Client: The target is an alpha/beta hydrolase fold domain-containing protein from Pseudomonadota: MRLRNRPAWLKQFCSDSTLWSPWTDISETGDSYVTLRDAEPFFTYQDVLGPSALAYADETDHRHPYVSPVYGDFAKGFPPTLIQGGTKEIFLSNFVRLHQALDQAGQTVKLDLYEGMPHVFMAALPESPESRVAVSKAGDWVSEHLLDD

The starting design is a 92-residue minibinder: GRRVRFIEIDVRLPDGFTNDDLMRAVEAMQRARREAIARPPPDDAAIVKVHFLHRGRVVIEDPMPAPNPASASEPDGHEVIVIDLDRSRERR

This is the structural model for those sequences.
């Protein structure tokens, strides 16, 4: 495996967090890579995601848990996690699969999906009511689970 | 293959931030993202990664792999932008 400096993403993923549109399986595994290919407004796998995945790790490592966190062993523990994403994202299967993995492992997790919203709509569509609601929920989650006074 | 440009935006939140502080931080991130994507070369694909940090810990992120420097498949294009909103402790 060719992970020279273990990615900061993996280290940060193991802290208490809110995850915006997480890309948790870079191996192009999951139905939304196909079913939402034409609905996704920002990315194609061929032009953007595939080259990014190969720049990150050799293809033979794409299913390793350090590379694609959805394959992680969550039974050992995981911080309370809020997953936020839109329904018009090629990554939708990534959100659903991570939520199921955490939930089935008995971890505290919430899946918060926004109809019609694209990848990281909190950044891309700042004026939308959905963005304001999502940011407010992220703040509440951090306050409830991370910020002990 | 296709050239991919990586842009990382690290937003440092004030200690004990409120939801209003977070909304202000998101607005600052949105401005930085828009400006970074607009910079040349505009034909490259841009992958943007965002971290919101409190006391040095990531509390909100859009997780994605960073480029592996050992890979020879892509040109160097990784840009890091730091937005430090914890000014009340540093700039008194």
């Amino acid at each position: 495996m060719r992970l020279r400096n273990r990615p900061a993403w993996l280290k940060q993923f193991c802290s208490d967090s809110t995850l915006w549109s997480p890309w948790t399986d870079i191996s192009e595994t999951g139905d939304s890579y196909v079913t939402l290919r034409d609905a996704e407004p920002f990315f194609t796998y061929q032009d953007v995601l595939g080259p990014s995945a190969l720049a990150y790790a050799d293809e033979t490592d794409h299913r390793h848990p350090y590379v694609s966190p959805v394959y992680g062993d969550f039974a050992k523990g995981f911080p309370p996690t809020l997953i936020q994403g839109g329904t018009k994202e090629i990554f939708l299967s990534n959100f659903v699969r991570l939520h199921q993995a955490l939930d089935q492992a008995g971890q505290t997790v919430k899946l918060d999906l926004y109809e019609g919203m694209p990848h990281v709509f909190m950044a891309a569509l700042p004026e939308s009511p959905e963005s304001r609601v999502a940011v407010s929920k992220a703040g509440d989650w951090v306050s409830e689970h991370l910020l002990d006074d | 293959g296709r050239r991919v440009r990586f842009i990382e935006i690290d937003v440092r939140l004030p200690d004990g931030f409120t939801n209003d502080d977070l909304m202000r931080a998101v607005e600052a991130m949105q401005r930085a993202r828009r400006e970074a994507i607009a910079r040349p070369p505009p034909d490259d694909a841009a992958i943007v990664k965002v971290h919101f940090l409190h006391r040095g810990r990531v509390v909100i992120e859009d997780p994605m792999p960073a480029p592996n420097p050992a890979s020879a498949s892509e040109p160097d294009g990784h840009e890091v932008i730091v937005i430090d909103l914890d000014r009340s402790r540093e700039r008194r």

How does it sit?

Consultant: Its third strand pairs backbone to backbone with target T18 and W20, while its first helix lies against target A123 and V135. All structures and binding effects here come from assessing modelled interfaces, not from measurement.

Client: Take binder swaps R2→L and E74→K, at loop positions with no steady target contact. Does this variant retain less affinity?

Consultant: No, it is predicted to retain about the same. L2 only grazes target V48 and K74 makes no lasting contact, so the start remains the working design.

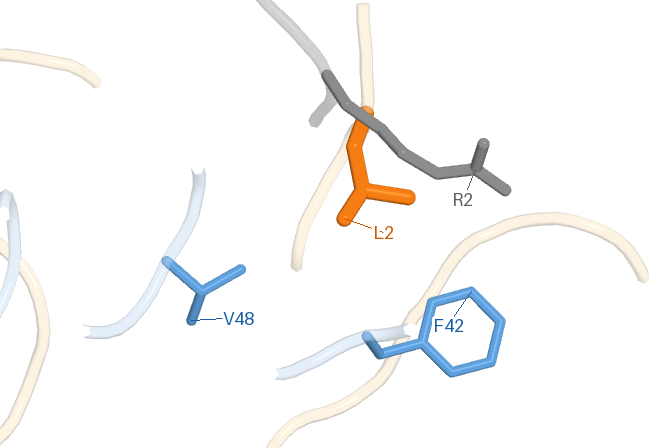
R2→L near target F42 and V48, with the old side chain gray, the new orange and target residues blue. Each close-up shows one of several predicted models, with close polar atoms joined by dashes; the text goes by what most predictions agree on, which may be fewer bonds.

Client: K49→R and E61→D? Strand residue K49 brushes target W9, and E61 pairs with target T18 and W20. Weaker or stronger?

Consultant: Stronger, by prediction, and both carry forward. D61 keeps the pairing, R49 grazes target A8, and binder R33 now meets target A123 and A124. That may help, but neither swap is isolated.

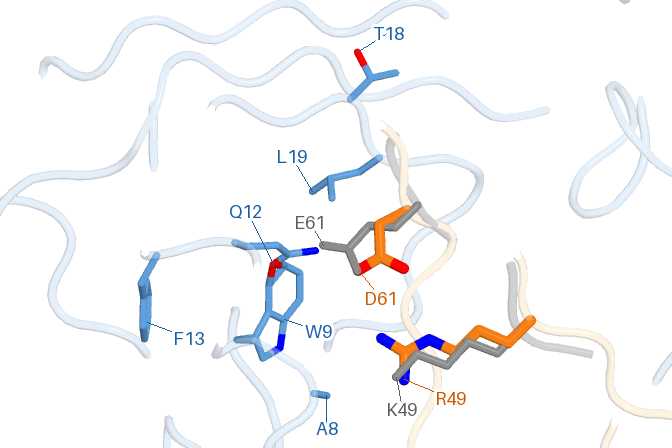
E61→D and K49→R with target A8, W9, T18 and L19.

Client: D62→M and A72→L? D62 rests on target W20, while loop residue A72 has no steady contact. Is this variant a stronger binder?

Consultant: No, it is modelled as weaker. M62 adds target V120, but the first helix's contacts rearrange, with binder R33 leaving target A123. The cause is unclear.

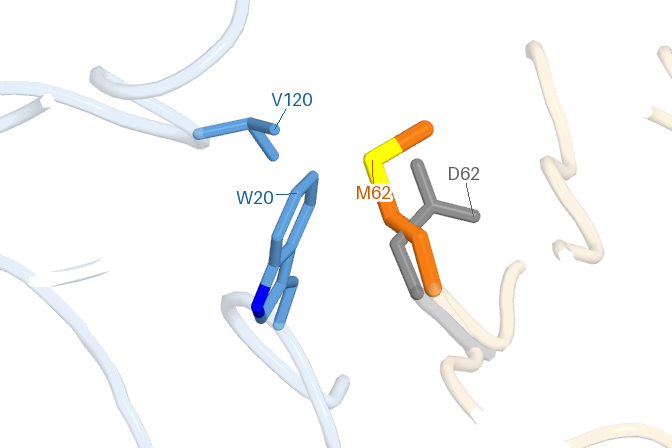
D62→M with target W20 and V120.

Client: D61→R changes the pairing residue, and N68→P a loop residue grazing target A55. Is affinity lower?

Consultant: Yes, predicted affinity falls. R61 hydrogen-bonds to target Q12's backbone, but binder P63 loses its backbone bond to target W23, suggesting a loosened strand.

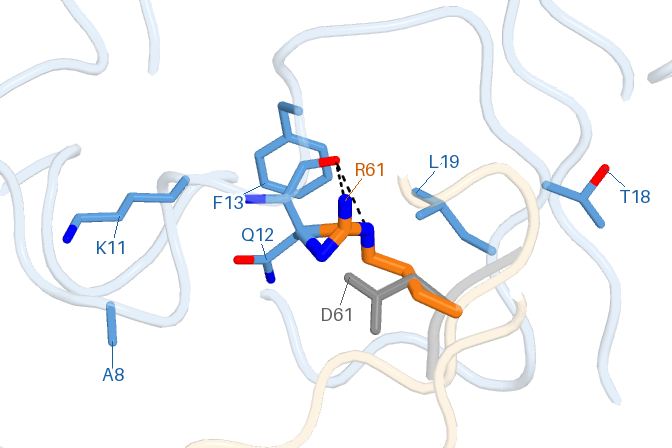
D61→R with target Q12, T18 and L19.

Client: V59→D and S73→F? V59 pairs with target T18 and nestles against V142 and L146; S73 has no steady partner. Weaker or stronger?

Consultant: Far weaker in prediction, with no reliable placement of the binder. Putting a charge against that hydrophobic patch is the likelier culprit.

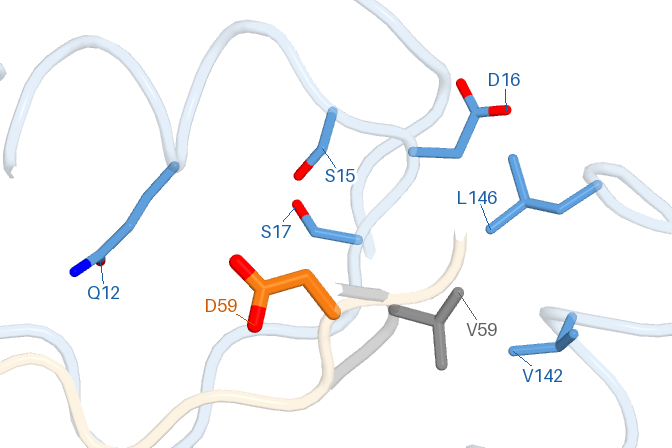
V59→D with target S17, V142 and L146.

Client: H54→I, at a strand position now without steady contact, plus D61→Y at the pairing position. Does that bind more strongly?

Consultant: No, it is computed to be much weaker, although I54 reaches target L147 and Y61 meets target Q12, D16 and L19. Binder E27 ends up near target E127, so repulsion may contribute.

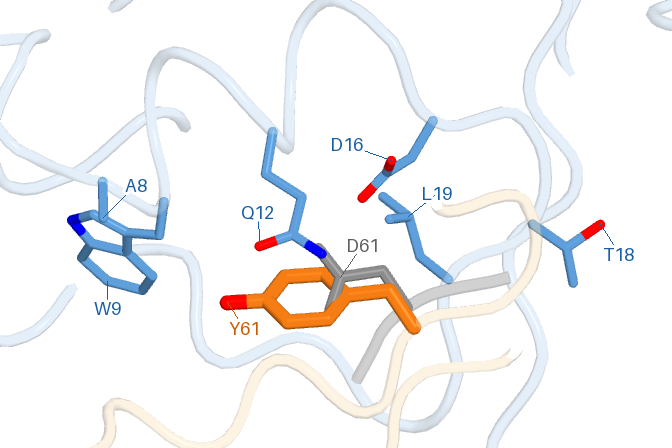
D61→Y with target Q12, D16 and L19.

Client: L22→F and R57→P? Helix residue L22 leans on target V135, and strand residue R57 skims target S15 and L146. Is affinity lost?

Consultant: Yes, predicted affinity drops sharply, and no dependable pose emerges. Phenylalanine may crowd the helix face, or proline, lacking a backbone NH, may disrupt the strand.

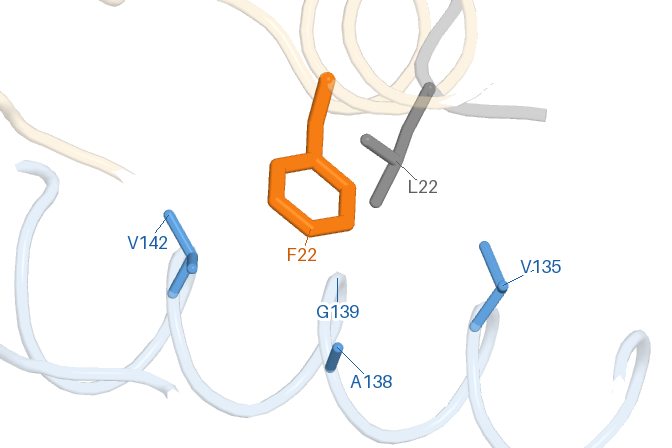
L22→F with target V135, A138, G139 and V142.

Client: I47→H, D61→H and A66→S? I47 touches target V48, D61 pairs as before, and A66 brushes target N5 and Y56. Weaker or stronger?

Consultant: Much weaker, the models say. H61 meets target F13 and L19, and S66 bonds to target R6, but H47 loses V48. Giving up that nonpolar contact may be part of the cost.

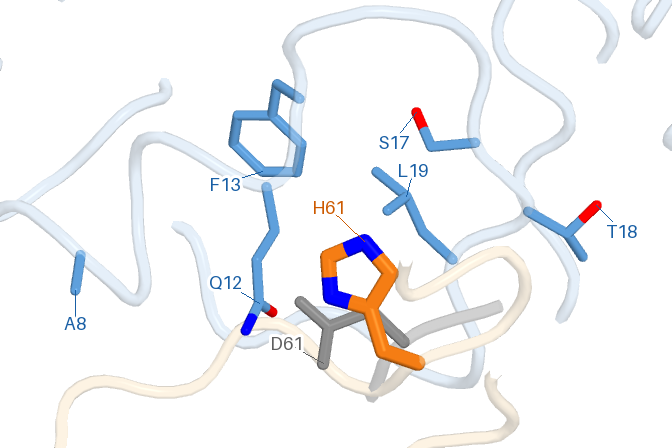
D61→H with target F13, T18 and L19.

Client: D61→E, P63→M and P65→F, all on the pairing strand? P63 contacts target W9, L19, P22 and W23, and P65 contacts target W23 and Y56. Is this stronger?

Consultant: Yes, predicted stronger, and it becomes the working design. The pose shifts: E61 still pairs, M63's backbone bonds to target H119, and F65 settles among target W23, F43, V48, L49, S52 and F91. Filling that largely hydrophobic pocket plausibly helps, though the swaps come together.

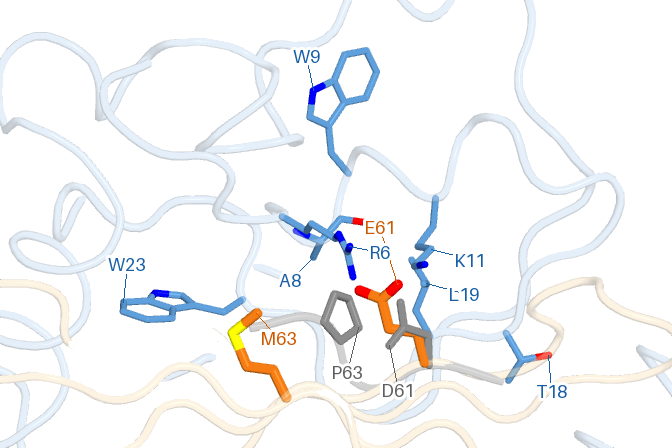
D61→E and P63→M with target W9, T18, L19 and W23.

Client: N19→H, M23→L and V58→E? On the helix, N19 bonds to target S136 and M23 touches target P126 and V135; V58 touches target C14. Does affinity fall?

Consultant: Yes, steeply in the prediction. H19 bonds to target D140 instead, L23 loses P126, and E58 sits beside target D16. Lost packing and like charges could both count.

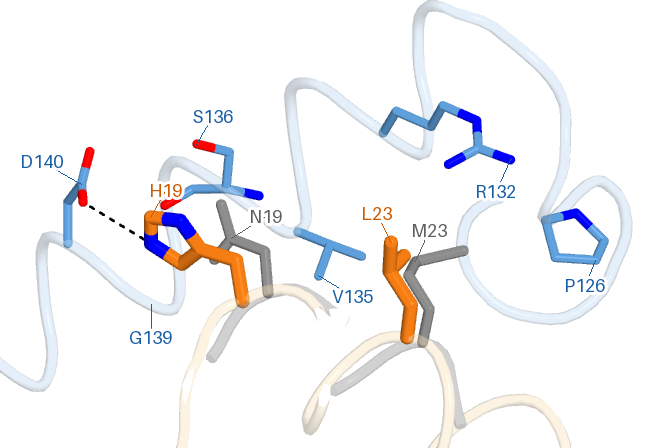
N19→H and M23→L with target P126, V135, S136 and D140.

Client: E61→D at the pairing position, with A70→Q, where the loop grazes target D47 and P51. Weaker or stronger?

Consultant: Predicted weaker. D61 still pairs but lies near target D16, and Q70 only brushes D47. Aspartate featured in an earlier gain, so its effect may depend on the pose.

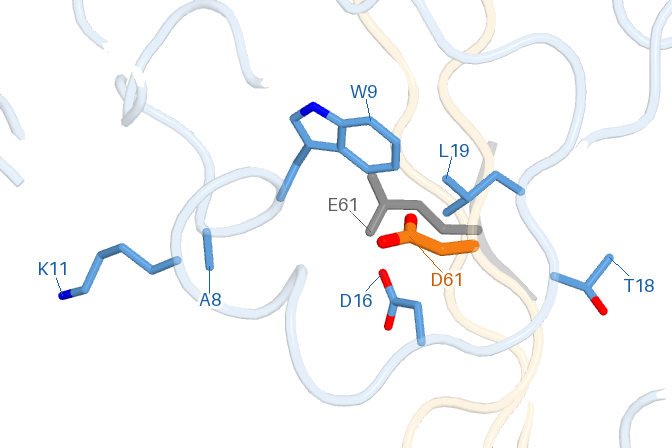
E61→D with target D16, T18 and L19.

Client: F6→Y, I47→V and F65→K? F6 lies on target N5, A55 and Y56, I47 on target S52, and F65 fills the pocket. Is binding stronger?

Consultant: No, it is expected to be far weaker. The pose moves and all these contacts fade, with K65 just skimming target W23. A charge probably suits that pocket poorly.

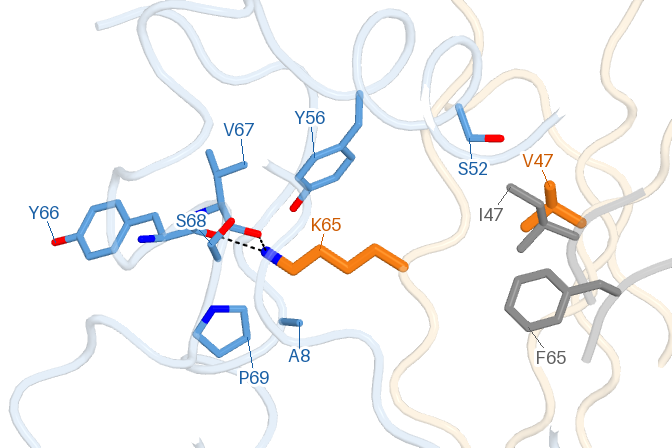
F65→K and I47→V with target S52 and Y56, the old binder laid onto the new pose.

Client: R57→T and M63→N? R57 now forms a salt bridge with target D149, and M63's backbone bonds to target H119. Is less affinity retained?

Consultant: Yes, far less by prediction. Both interactions vanish, the binder shifts, and its F65 loses target F43 and V48. Either swap might unseat the strand.

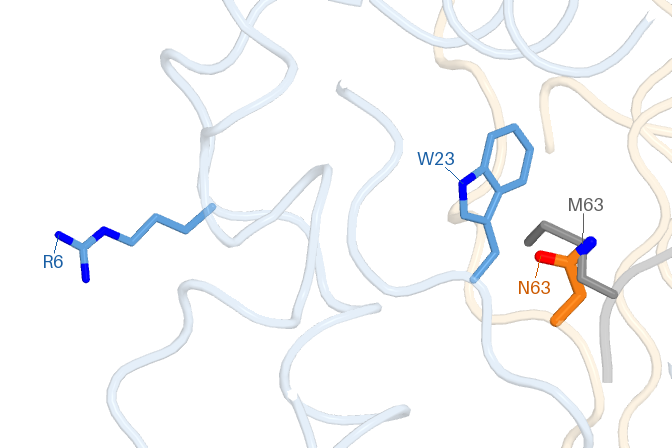
M63→N with target R6 and W23.

Client: R49→F and F65→S? R49 grazes target K11, and F65 occupies the pocket. Weaker or stronger?

Consultant: Computed as much weaker. The pose changes, and neither new residue holds a contact. Serine is presumably too small and polar for the pocket.

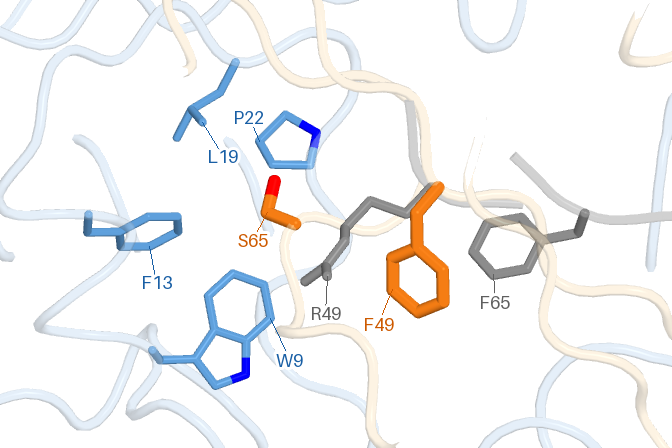
F65→S and R49→F with target W9, F13 and L19, the old binder laid onto the new pose.

Client: D62→M and S73→Y? D62 rests on target W20 and V120, and S73 now touches target L54. Is this a stronger binder?

Consultant: Yes, it is modelled as stronger, and both swaps join the working design. M62 keeps those nonpolar partners, Y73 covers target P51 and S52, and binder M63 gains target W9. Broader packing may explain it. D62→M also appears in an earlier, weaker variant, so context seems to matter.

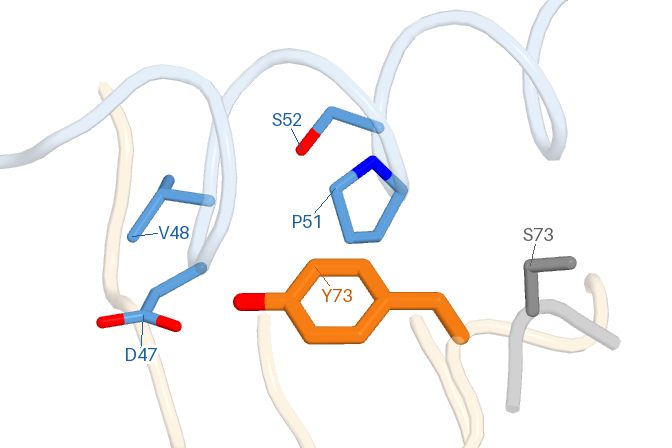
S73→Y with target P51 and S52, the old binder laid onto the new pose.

Client: M63→L and F65→Y? M63 touches target W9, W23 and H119, and F65 sits in the pocket. Does affinity drop?

Consultant: Yes, in prediction. L63 keeps its contacts, while Y65 trades target V48 for H119. The added hydroxyl may fit less comfortably.

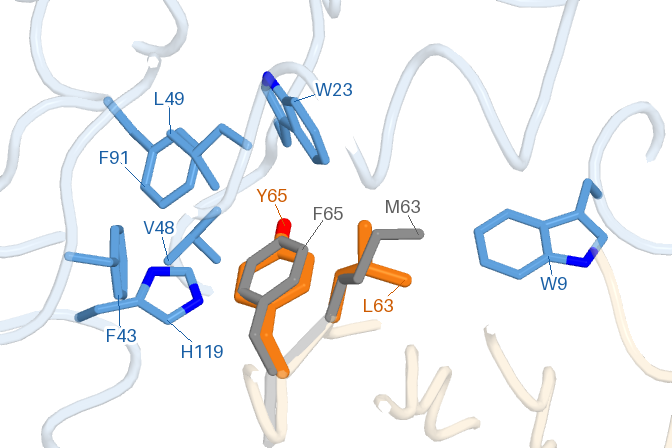
F65→Y and M63→L with target W9, W23, V48 and H119.

Client: From those same contacts, M63→N and F65→Q. Weaker or stronger?

Consultant: Predicted weaker. N63 keeps the backbone bond but loses target W9 and W23, and Q65 retains only target W23 and L49. Polar amides probably cover these hydrophobic surfaces poorly.

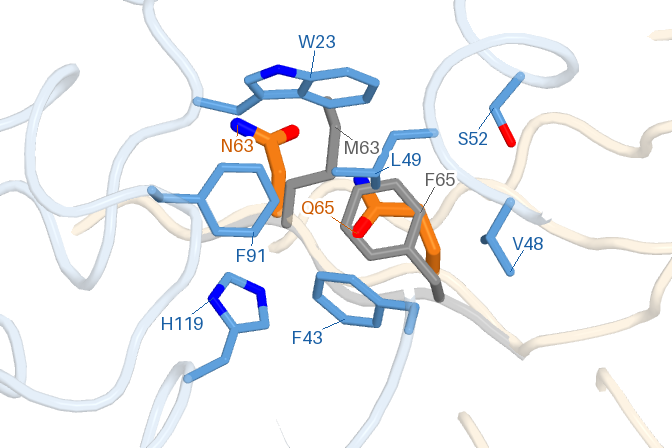
F65→Q and M63→N with target W23, F43, L49 and H119.

Client: F6→Y, H54→F and E61→I? F6 contacts target W9, A55 and Y56, H54 has no steady partner, and E61 pairs with the target strand beside D16. Is this stronger?

Consultant: No, far weaker by prediction, with no trustworthy pose to explain why. Both variants carrying F6→Y fare badly, but it never comes alone.

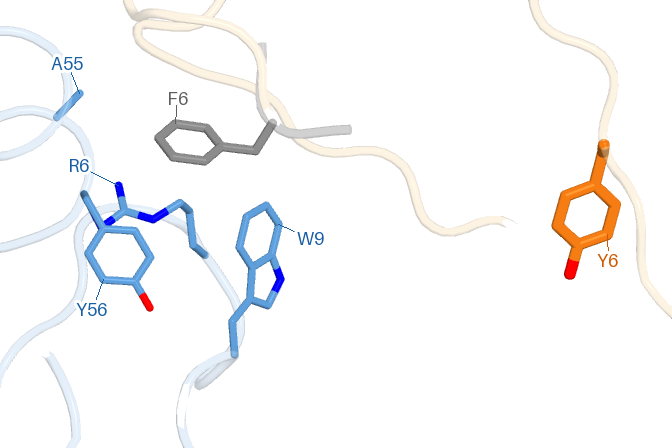
F6→Y with target W9, A55 and Y56, the variant laid onto the earlier design's pose.

Client: Which design is best overall?

Consultant: The one carrying K49→R, D62→M, P63→M, P65→F and S73→Y, with E61 restored. Its interface is confidently modelled, and it is predicted to bind far better than the start: GRRVRFIEIDVRLPDGFTNDDLMRAVEAMQRARREAIARPPPDDAAIVRVHFLHRGRVVIEMMMFAPNPASAYEPDGHEVIVIDLDRSRERR

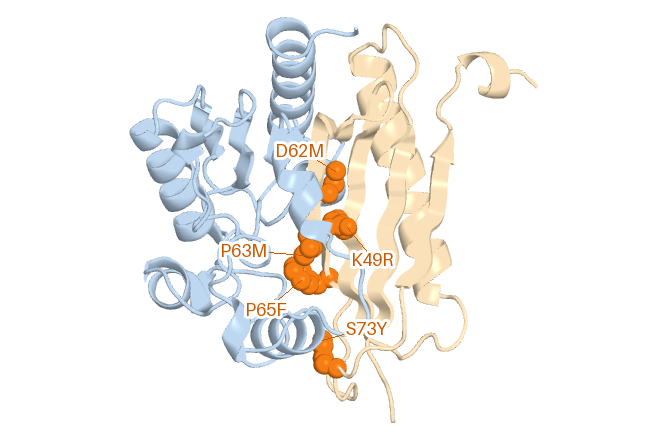
The final complex, target pale blue and binder pale orange, with side chains that differ from the start as orange spheres.

Client: So what does this target want?

Consultant: The predictions favor a strand paired with target T18 and W20, with binder V59 against target V142 and L146. They favor an acidic residue at binder 61, despite nearby target D16, and methionines at 62 and 63 against target W20, V120, W9 and W23. Phenylalanine suits binder 65, in the pocket lined by target W23, F43, V48, L49 and F91. Binder F6 and Y73 add aromatic packing around target P51 to Y56, while binder L22 and M23 cover target V135.

They disfavor charge at binder 58 or 59, proline at 57, aromatics at 61, and polar replacements at 63 or 65. Every variant combines swaps, so each single-position preference is an inference.